# Mutations in a nanobody modelled against an AMMECR1 domain-containing protein

Target, an AMMECR1 domain-containing protein from an Atribacteria bacterium (possibly a single domain of it): MKAKEESAYVRLARETVENYIKHGKIITPPLGLPEEMTNQKAGAFVSIKKFGNLRGCIGTFMPTQENIAQEIIKNAISAAVDDPRFSPVTVSELGDLIIFSSLF

Starting binder, a 125-residue nanobody (VHH): QVQLQESGGGLVQAGGSLRLSCAASGRTSSNIIMGWFRQAPGKEREFVAAIDLSDGTIKYVDSVKGRFTISRDNSKNTVYLEMNSLKPEDTAVYYCGAWEITRRGGRYYLIDDYWGQGTQVTVSS

Backbone model:
Amino acid sequence: MKAKEESAYVRLARETVENYIKHGKIITPPLGLPEEMTNQKAGAFVSIKKFGNLRGCIGTFMPTQENIAQEIIKNAISAAVDDPRFSPVTVSELGDLIIFSSLF
Amino acid sequence: QVQLQESGGGLVQAGGSLRLSCAASGRTSSNIIMGWFRQAPGKEREFVAAIDLSDGTIKYVDSVKGRFTISRDNSKNTVYLEMNSLKPEDTAVYYCGAWEITRRGGRYYLIDDYWGQGTQVTVSS
Repeated sequence: MKAKEESAYVRLARETVENYIKHGKIITPPLGLPEEMTNQKAGAFVSIKKFGNLRGCIGTFMPTQENIAQEIIKNAISAAVDDPRFSPVTVSELGDLIIFSSLF
Repeated sequence: QVQLQESGGGLVQAGGSLRLSCAASGRTSSNIIMGWFRQAPGKEREFVAAIDLSDGTIKYVDSVKGRFTISRDNSKNTVYLEMNSLKPEDTAVYYCGAWEITRRGGRYYLIDDYWGQGTQVTVSS
């Protein structure tokens, strides 16, 4: 199995964190995502680790957004900057992060 | 630290039933989501069913609705998955997962997650 060679969920979470941290930009769902990501709802956790340790993890169990893509985008930003256990992710950290996403 | 022990997997014929159990030990809080994911050969792990033990909210993947039932032991940290009307497509390793969480304003902050070692379910036609 090609673990972490970027499911569409993980790729979206990574793009979201990078754009937000580097540019202050909240992306919209890019074109070309699998259809279920824009057609279905799910809860989602986005987990950020750095050197094997938790760096942030925010999630929802019941969907709160119009679709999976929007759920991941919202929770990825929250995991990066709005987890009160940790300071916000900085630009210099981006290359050290491993990002996961789990759907419910 | 939470440890998870699955049991109840096996071989059954299509249309048959199995009951999986997952016992959690070491937990000190009711703020936990517990549930089941499965992984078939050559596929990614997929969500099956979960229960938020703090409020009893339950979710299922669409493909198992009406056939699988998740439940909990009221006084213990044990979660069950009753699997009825099994199909060959249900064949997978089933993993128990637990997500220790805290809540703020409708959001879940993950404290940690834990996984069992998996139990094989094989449904023959």

The site combined target strands, including Phe45, Cys57 to Thr60 and Phe104, with loops carrying Phe61, Met62 and Asp83 to Arg85. The nanobody met it with all three complementarity-determining regions (CDRs) and framework residue Phe47, and its CDR3 formed backbone hydrogen bonds with target Cys57 and Gly59. Numbering is sequential along each chain and follows no antibody scheme.

All structures and changes in binding were computed, and none was measured. Each round was compared with the working design, the best obtained up to that point.

## Round 1: Ile33Leu and Arg107Ile

Binder Ile33, in CDR1, rested against target Phe61. Arg107, in CDR3, formed a salt bridge with target Asp82 and a hydrogen bond with Ser78, but lay near the like-charged Lys74. Together, Ile33Leu and Arg107Ile were predicted to favor binding, and both entered the working design.

Leu33 reached target Phe45 as well as Phe61, while Ile107 only grazed target Ile58, Gly59 and Thr60. Broader nonpolar contact, relief of charge repulsion or both may have outweighed the lost polar bonds, but the two mutations were not separated.

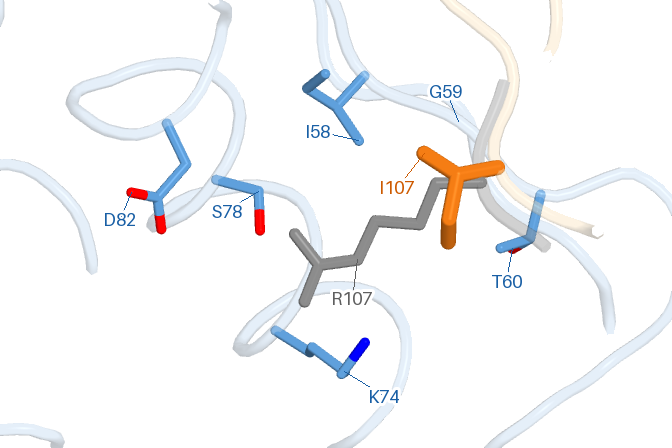
Arg107Ile near target Ile58, Gly59, Thr60, Lys74, Ser78 and Asp82, with the old side chain in gray, the new one in orange and target residues in blue. Throughout, dashed lines are the polar contacts of just the one model drawn; the text goes by what most predictions agree on, which may be fewer bonds.

## Round 2: Leu33Asp

Binder Leu33 lay against the rings of target Phe45 and Phe61. Much weaker binding was computed for Leu33Asp, and leucine was retained.

The variant could not be placed reliably on the target. A carboxylate is costly to strip of water, and these aromatic rings probably offered little in return.

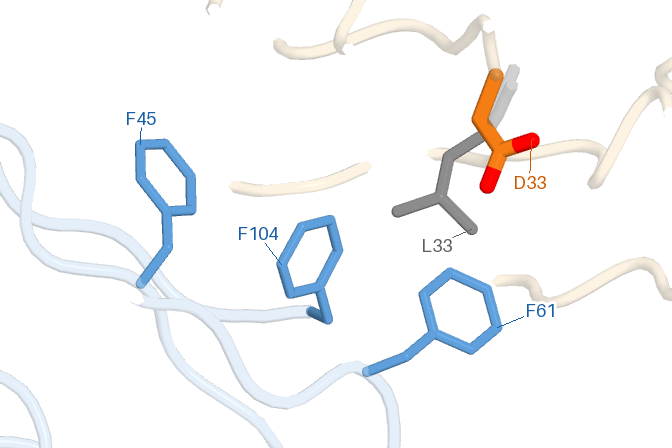
Leu33Asp with target Phe45, Phe61 and Phe104.

## Round 3: Leu33Phe and Ala50Ser

Binder Leu33 contacted target Phe45 and Phe61, and Ala50, in CDR2, touched target Phe61 and Phe104. With Leu33Phe and Ala50Ser, the nanobody was likely a far poorer binder than the working design, which stayed unchanged.

No dependable binding geometry emerged. Extra bulk at 33 or a hydroxyl at 50 could each have disturbed the fit against the aromatic patch.

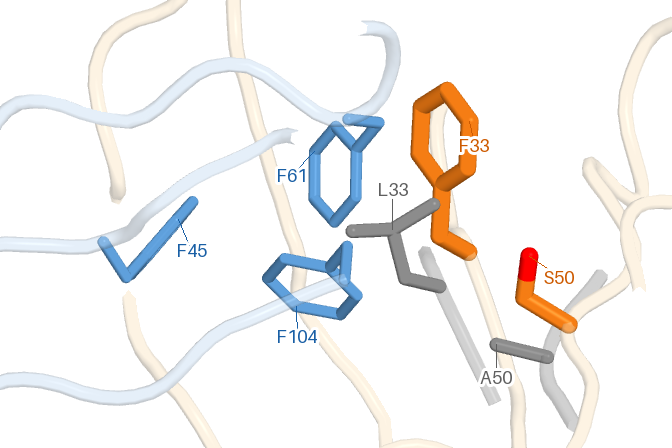
Leu33Phe and Ala50Ser with target Phe45, Phe61 and Phe104.

## Round 4: Trp99Lys

Binder Trp99, in CDR3, leaned on target Phe104. With Trp99Lys, the nanobody was expected to bind better, and this variant became the working design.

Lys99 kept the Phe104 contact, added target Phe45 and hydrogen-bonded to target Ser102, although binder Tyr109 lost touch with target Asp83. Lysine plausibly suited this spot because its methylene chain could lie along the rings while its amine reached a polar partner.

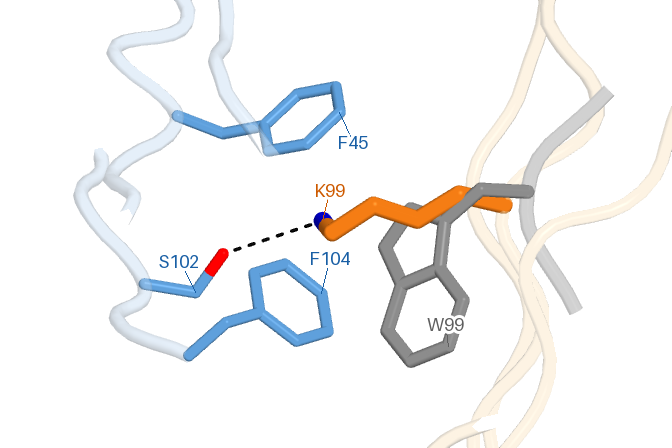
Trp99Lys with target Phe45, Ser102 and Phe104.

## Round 5: Ala50Tyr and Ile51Phe

In CDR2, binder Ala50 sat against target Phe61 and Phe104, whereas Ile51 only brushed Phe61. Predicted binding fell sharply with Ala50Tyr and Ile51Phe, and neither was kept.

The arrangement of the complex was left uncertain. Tyrosine may have been too large for the space that alanine filled, though phenylalanine could also have distorted CDR2.

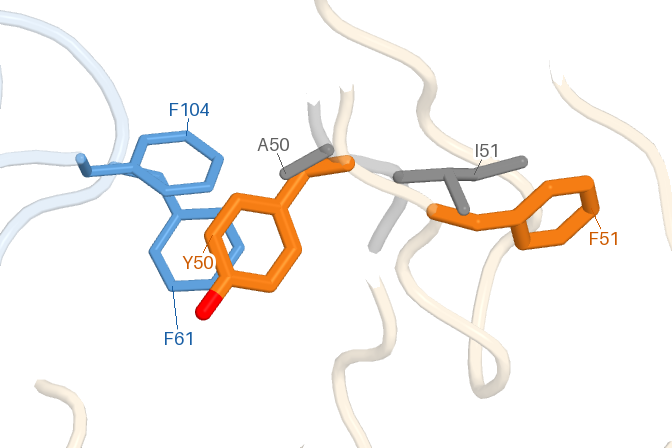
Ala50Tyr and Ile51Phe with target Phe61 and Phe104.

## Round 6: Asp112Ser

Binder Asp112, in CDR3, had no persistent contact with the target. Asp112Ser had an essentially neutral influence on predicted binding and was not adopted.

Ser112 likewise stayed clear of the target, which probably explains why removing the charge mattered so little.

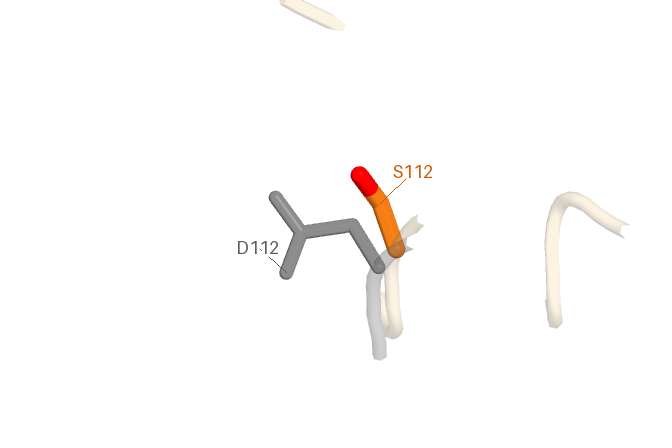
Asp112Ser, with no target residue near enough to be drawn.

## Round 7: Tyr108Thr

Binder Tyr108, in CDR3, lay across target Phe45, Gly59, Thr60 and Phe61 and shared a backbone hydrogen bond with Gly59. The calculation for Tyr108Thr gave much weaker binding, so tyrosine stayed.

Thr108 preserved the backbone bond and the Phe45 contact and added a hydrogen bond to the Gly59 backbone, but no longer covered target Gly59 to Phe61. Elsewhere, binder Leu33 lost a contact it had acquired with target Phe104, while binder Thr57 and Tyr109 picked up target Met62 and Asp83, respectively. The added hydrogen bond apparently could not replace the ring's broad surface.

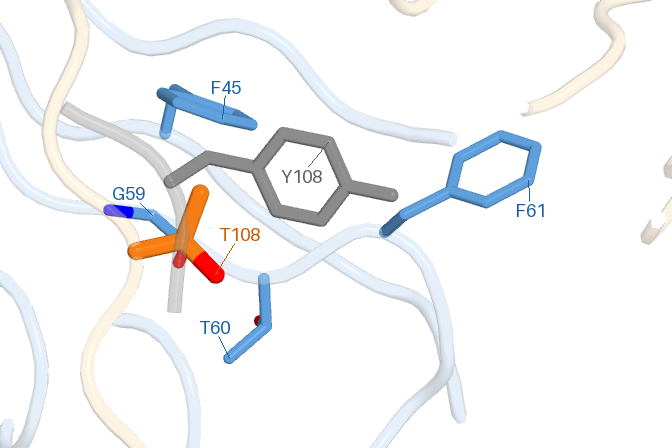
Tyr108Thr with target Phe45, Gly59, Thr60 and Phe61.

## Round 8: Tyr109Glu

Binder Tyr109, in CDR3, rested on target Ile58 and Pro84. Tyr109Glu likely made a poorer binder than the working design and was set aside.

Glu109 touched the same residues but brought a negative charge close to target Asp83, and repulsion was a plausible cause of the decline. Binder Phe37 also lost contact with target Phe104, while binder Thr57 gained target Met62.

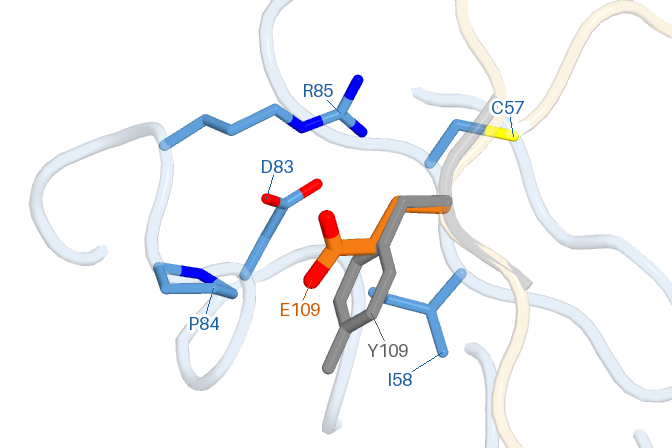
Tyr109Glu with target Cys57, Ile58, Asp83, Pro84 and Arg85.

## Round 9: Ala50Tyr and Tyr109Asp

Binder Ala50 adjoined target Phe61 and Phe104, and Tyr109 contacted target Ile58 and Pro84. With Ala50Tyr and Tyr109Asp, the nanobody was expected to bind far worse, and both were discarded.

Modelling did not settle on a trustworthy complex. Crowding at 50 would agree with round 5, and repulsion from target Asp83 with round 8, but neither mutation could be singled out.

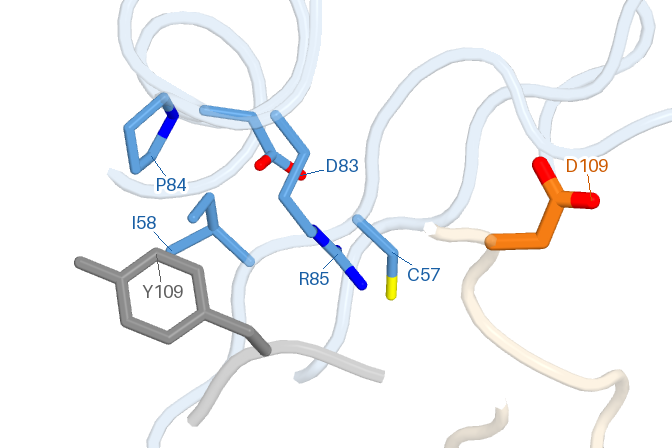
Tyr109Asp, with the variant overlaid on the earlier design's pose, beside target Cys57, Ile58, Asp83, Pro84 and Arg85.

## Round 10: Tyr108Thr and Ile111Met

Binder Tyr108 spanned target Phe45 and Gly59 to Phe61, while Ile111, also in CDR3, lightly touched target Leu54 and Arg85. Predicted binding was far lower with Tyr108Thr and Ile111Met, leaving the working design as it was.

Met111 lay against target Arg85 and hydrogen-bonded to it through its own backbone, and binder Thr57 and Tyr109 again gained target Met62 and Asp83. Thr108 held target Phe45 and Gly59, including the backbone bond, but gave up Thr60 and Phe61. Tyr108Thr alone had caused a large predicted loss, which methionine evidently did not repair.

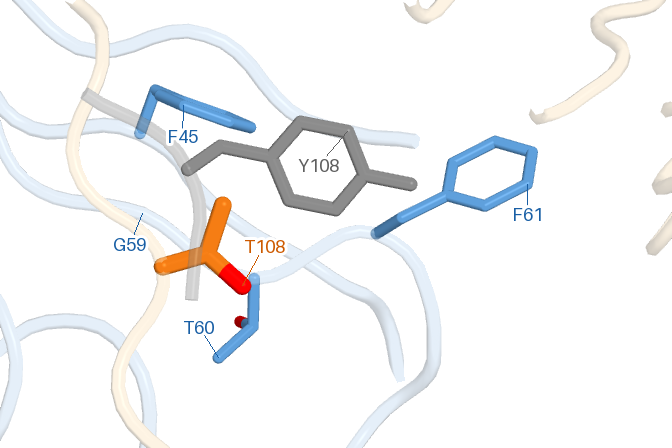
Tyr108Thr with target Phe45, Gly59, Thr60 and Phe61.

## Round 11: Asp113Glu

Binder Asp113, in CDR3, made no lasting contact with the target. Asp113Glu had little influence on predicted binding and was not carried forward.

The longer side chain kept the same charge and still found no steady target partner. Binder Thr57 gained contact with target Met62, without evident benefit.

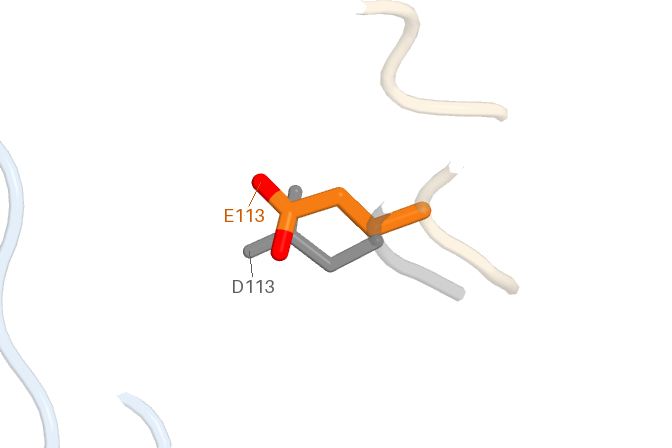
Asp113Glu, with no target residue within drawing range.

## Round 12: Leu33Pro and Lys99Gln

Binder Leu33 touched target Phe45, Phe61 and Phe104. Lys99 shared Phe45 and Phe104 and hydrogen-bonded to target Ser102. Far weaker binding was computed for Leu33Pro with Lys99Gln, and the pair was rejected.

The variant had no well-defined position on the target. Proline may have strained the CDR1 backbone, and the shorter, uncharged glutamine may have been a poor partner for Ser102, but their effects could not be separated.

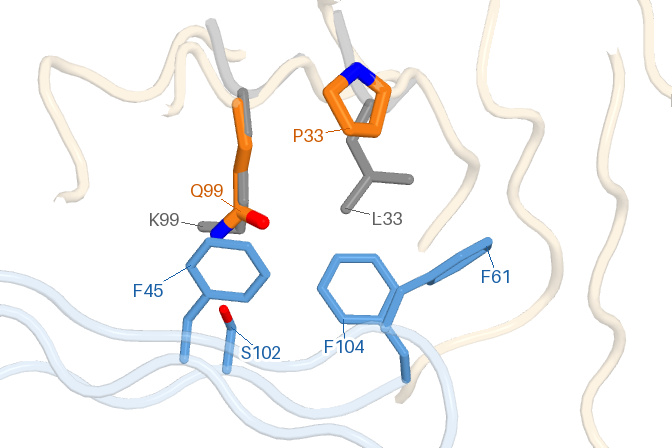
Lys99Gln and Leu33Pro, with the variant overlaid on the earlier design's pose, beside target Phe45, Phe61, Ser102 and Phe104.

## Round 13: Lys99Met

Binder Lys99 ran along target Phe45 and Phe104 and hydrogen-bonded to Ser102. Lys99Met likely gave a much poorer binder than the working design, so lysine remained.

Met99 kept both aromatic contacts but lost the hydrogen bond. Because methionine resembles lysine in shape, this pointed to the charged amine as the important feature, consistent with the predicted advantage of lysine over tryptophan.

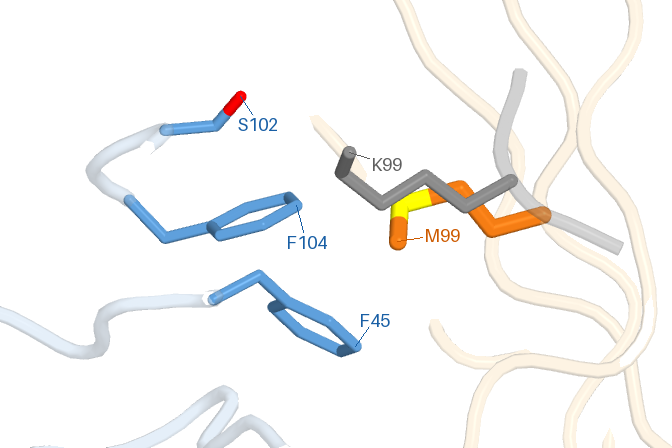
Lys99Met with target Phe45, Ser102 and Phe104.

## Round 14: Leu33Phe

Binder Leu33 sat among target Phe45, Phe61 and Phe104. With Leu33Phe alone, the nanobody was expected to bind far worse, and the mutation was dropped.

Phe33 touched the same rings, and binder Tyr109 regained target Asp83, so the contacts did not explain the loss. A larger, rigid side chain may have fitted less comfortably, which could also have contributed in round 3.

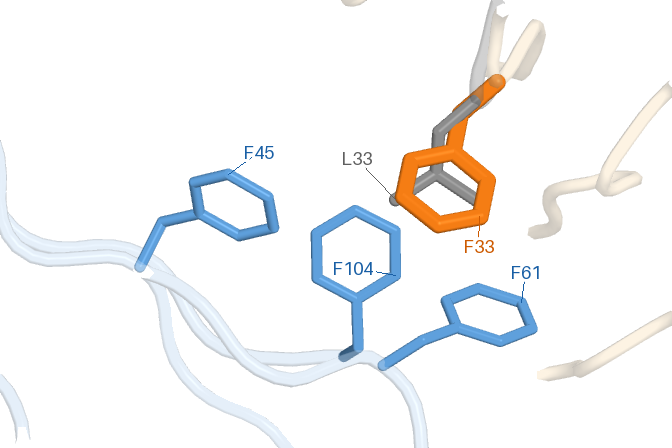
Leu33Phe with target Phe45, Phe61 and Phe104.

## Round 15: Leu33Val and Tyr108Thr

Binder Leu33 and Tyr108 both contacted target Phe45 and Phe61, with Leu33 extending to Phe104 and Tyr108 to Gly59 and Thr60. Predicted binding dropped steeply with Leu33Val and Tyr108Thr, and neither was retained.

No reliable model of the complex was obtained. Shortening both side chains probably left the aromatic patch poorly covered, although Tyr108Thr had been enough for a large predicted loss and the role of valine remained unclear.

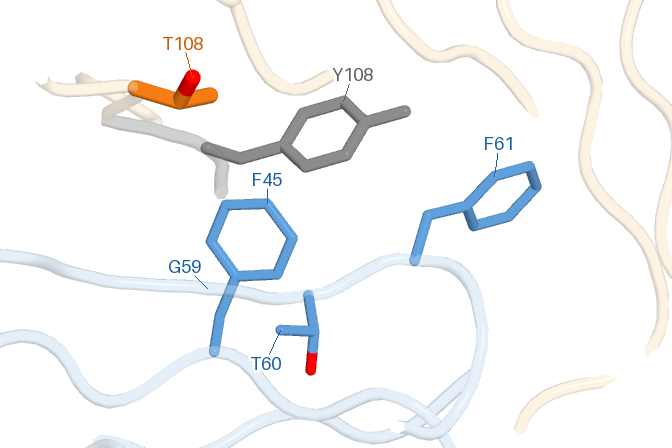
Tyr108Thr, with the variant overlaid on the earlier design's pose, beside target Phe45, Gly59, Thr60 and Phe61.

## Round 16: Ile101Thr

Binder Ile101, in CDR3, touched target Phe45. Ile101Thr was predicted to favor binding and entered the working design.

Thr101 kept that contact, and binder Thr57 gained target Met62. The latter contact had also appeared in neutral and unfavorable variants, so it did not account for the gain. Threonine may have preserved the branched shape while exposing less nonpolar surface to water.

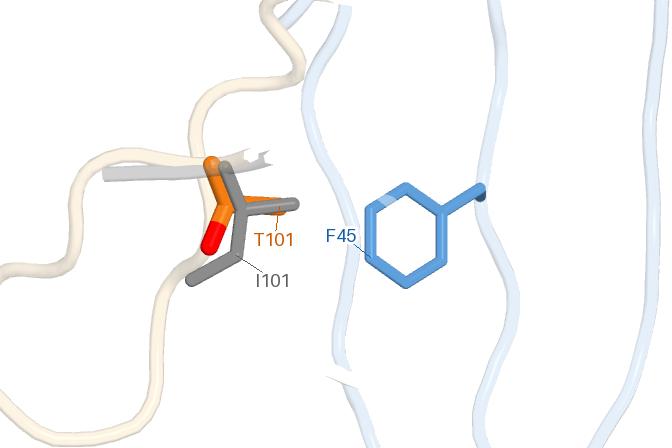
Ile101Thr with target Phe45.

## The final design

The best design overall carried Ile33Leu, Trp99Lys, Ile101Thr and Arg107Ile. It was predicted to bind far better than the starting nanobody, with moderate confidence in the modelled interface.

Final sequence: QVQLQESGGGLVQAGGSLRLSCAASGRTSSNILMGWFRQAPGKEREFVAAIDLSDGTIKYVDSVKGRFTISRDNSKNTVYLEMNSLKPEDTAVYYCGAKETTRRGGIYYLIDDYWGQGTQVTVSS

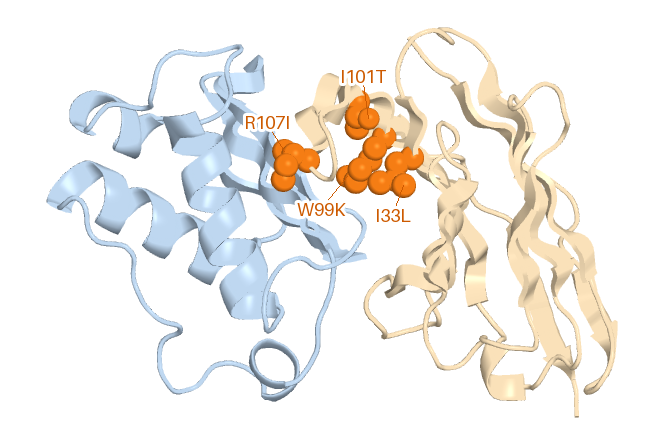
The whole final complex, with the target in pale blue, the binder in pale orange and side chains that differ from the start as orange spheres.

## What the predictions favor against this target

The predictions favored close coverage of the aromatic patch formed by target Phe45, Phe61 and Phe104. On the binder, this meant a medium-sized aliphatic leucine at 33, a broad tyrosine ring at 108 and a lysine at 99 whose amine could reach target Ser102. Threonine was preferred to isoleucine at 101. Alanine at 50 appeared suitable, though it was never varied alone. Binder Phe47, Asp52, Thr57 and Lys59 completed this side of the interface but were not varied.

Along the target strand, binder Tyr108 and Leu110 paired their backbones with target Gly59 and Cys57. Binder Tyr109 supplied an uncharged surface for target Ile58 and Pro84, and Ile107, introduced only together with Leu33, also met Ile58. The mutations tried at binder positions 112 and 113 made little difference.

The predictions argued against aspartate or phenylalanine at binder position 33, loss of the amine at 99, replacement of the ring at 108 with threonine, and an acidic residue at 109 beside target Asp83. With less certainty, they also disfavored a bulky side chain at 50.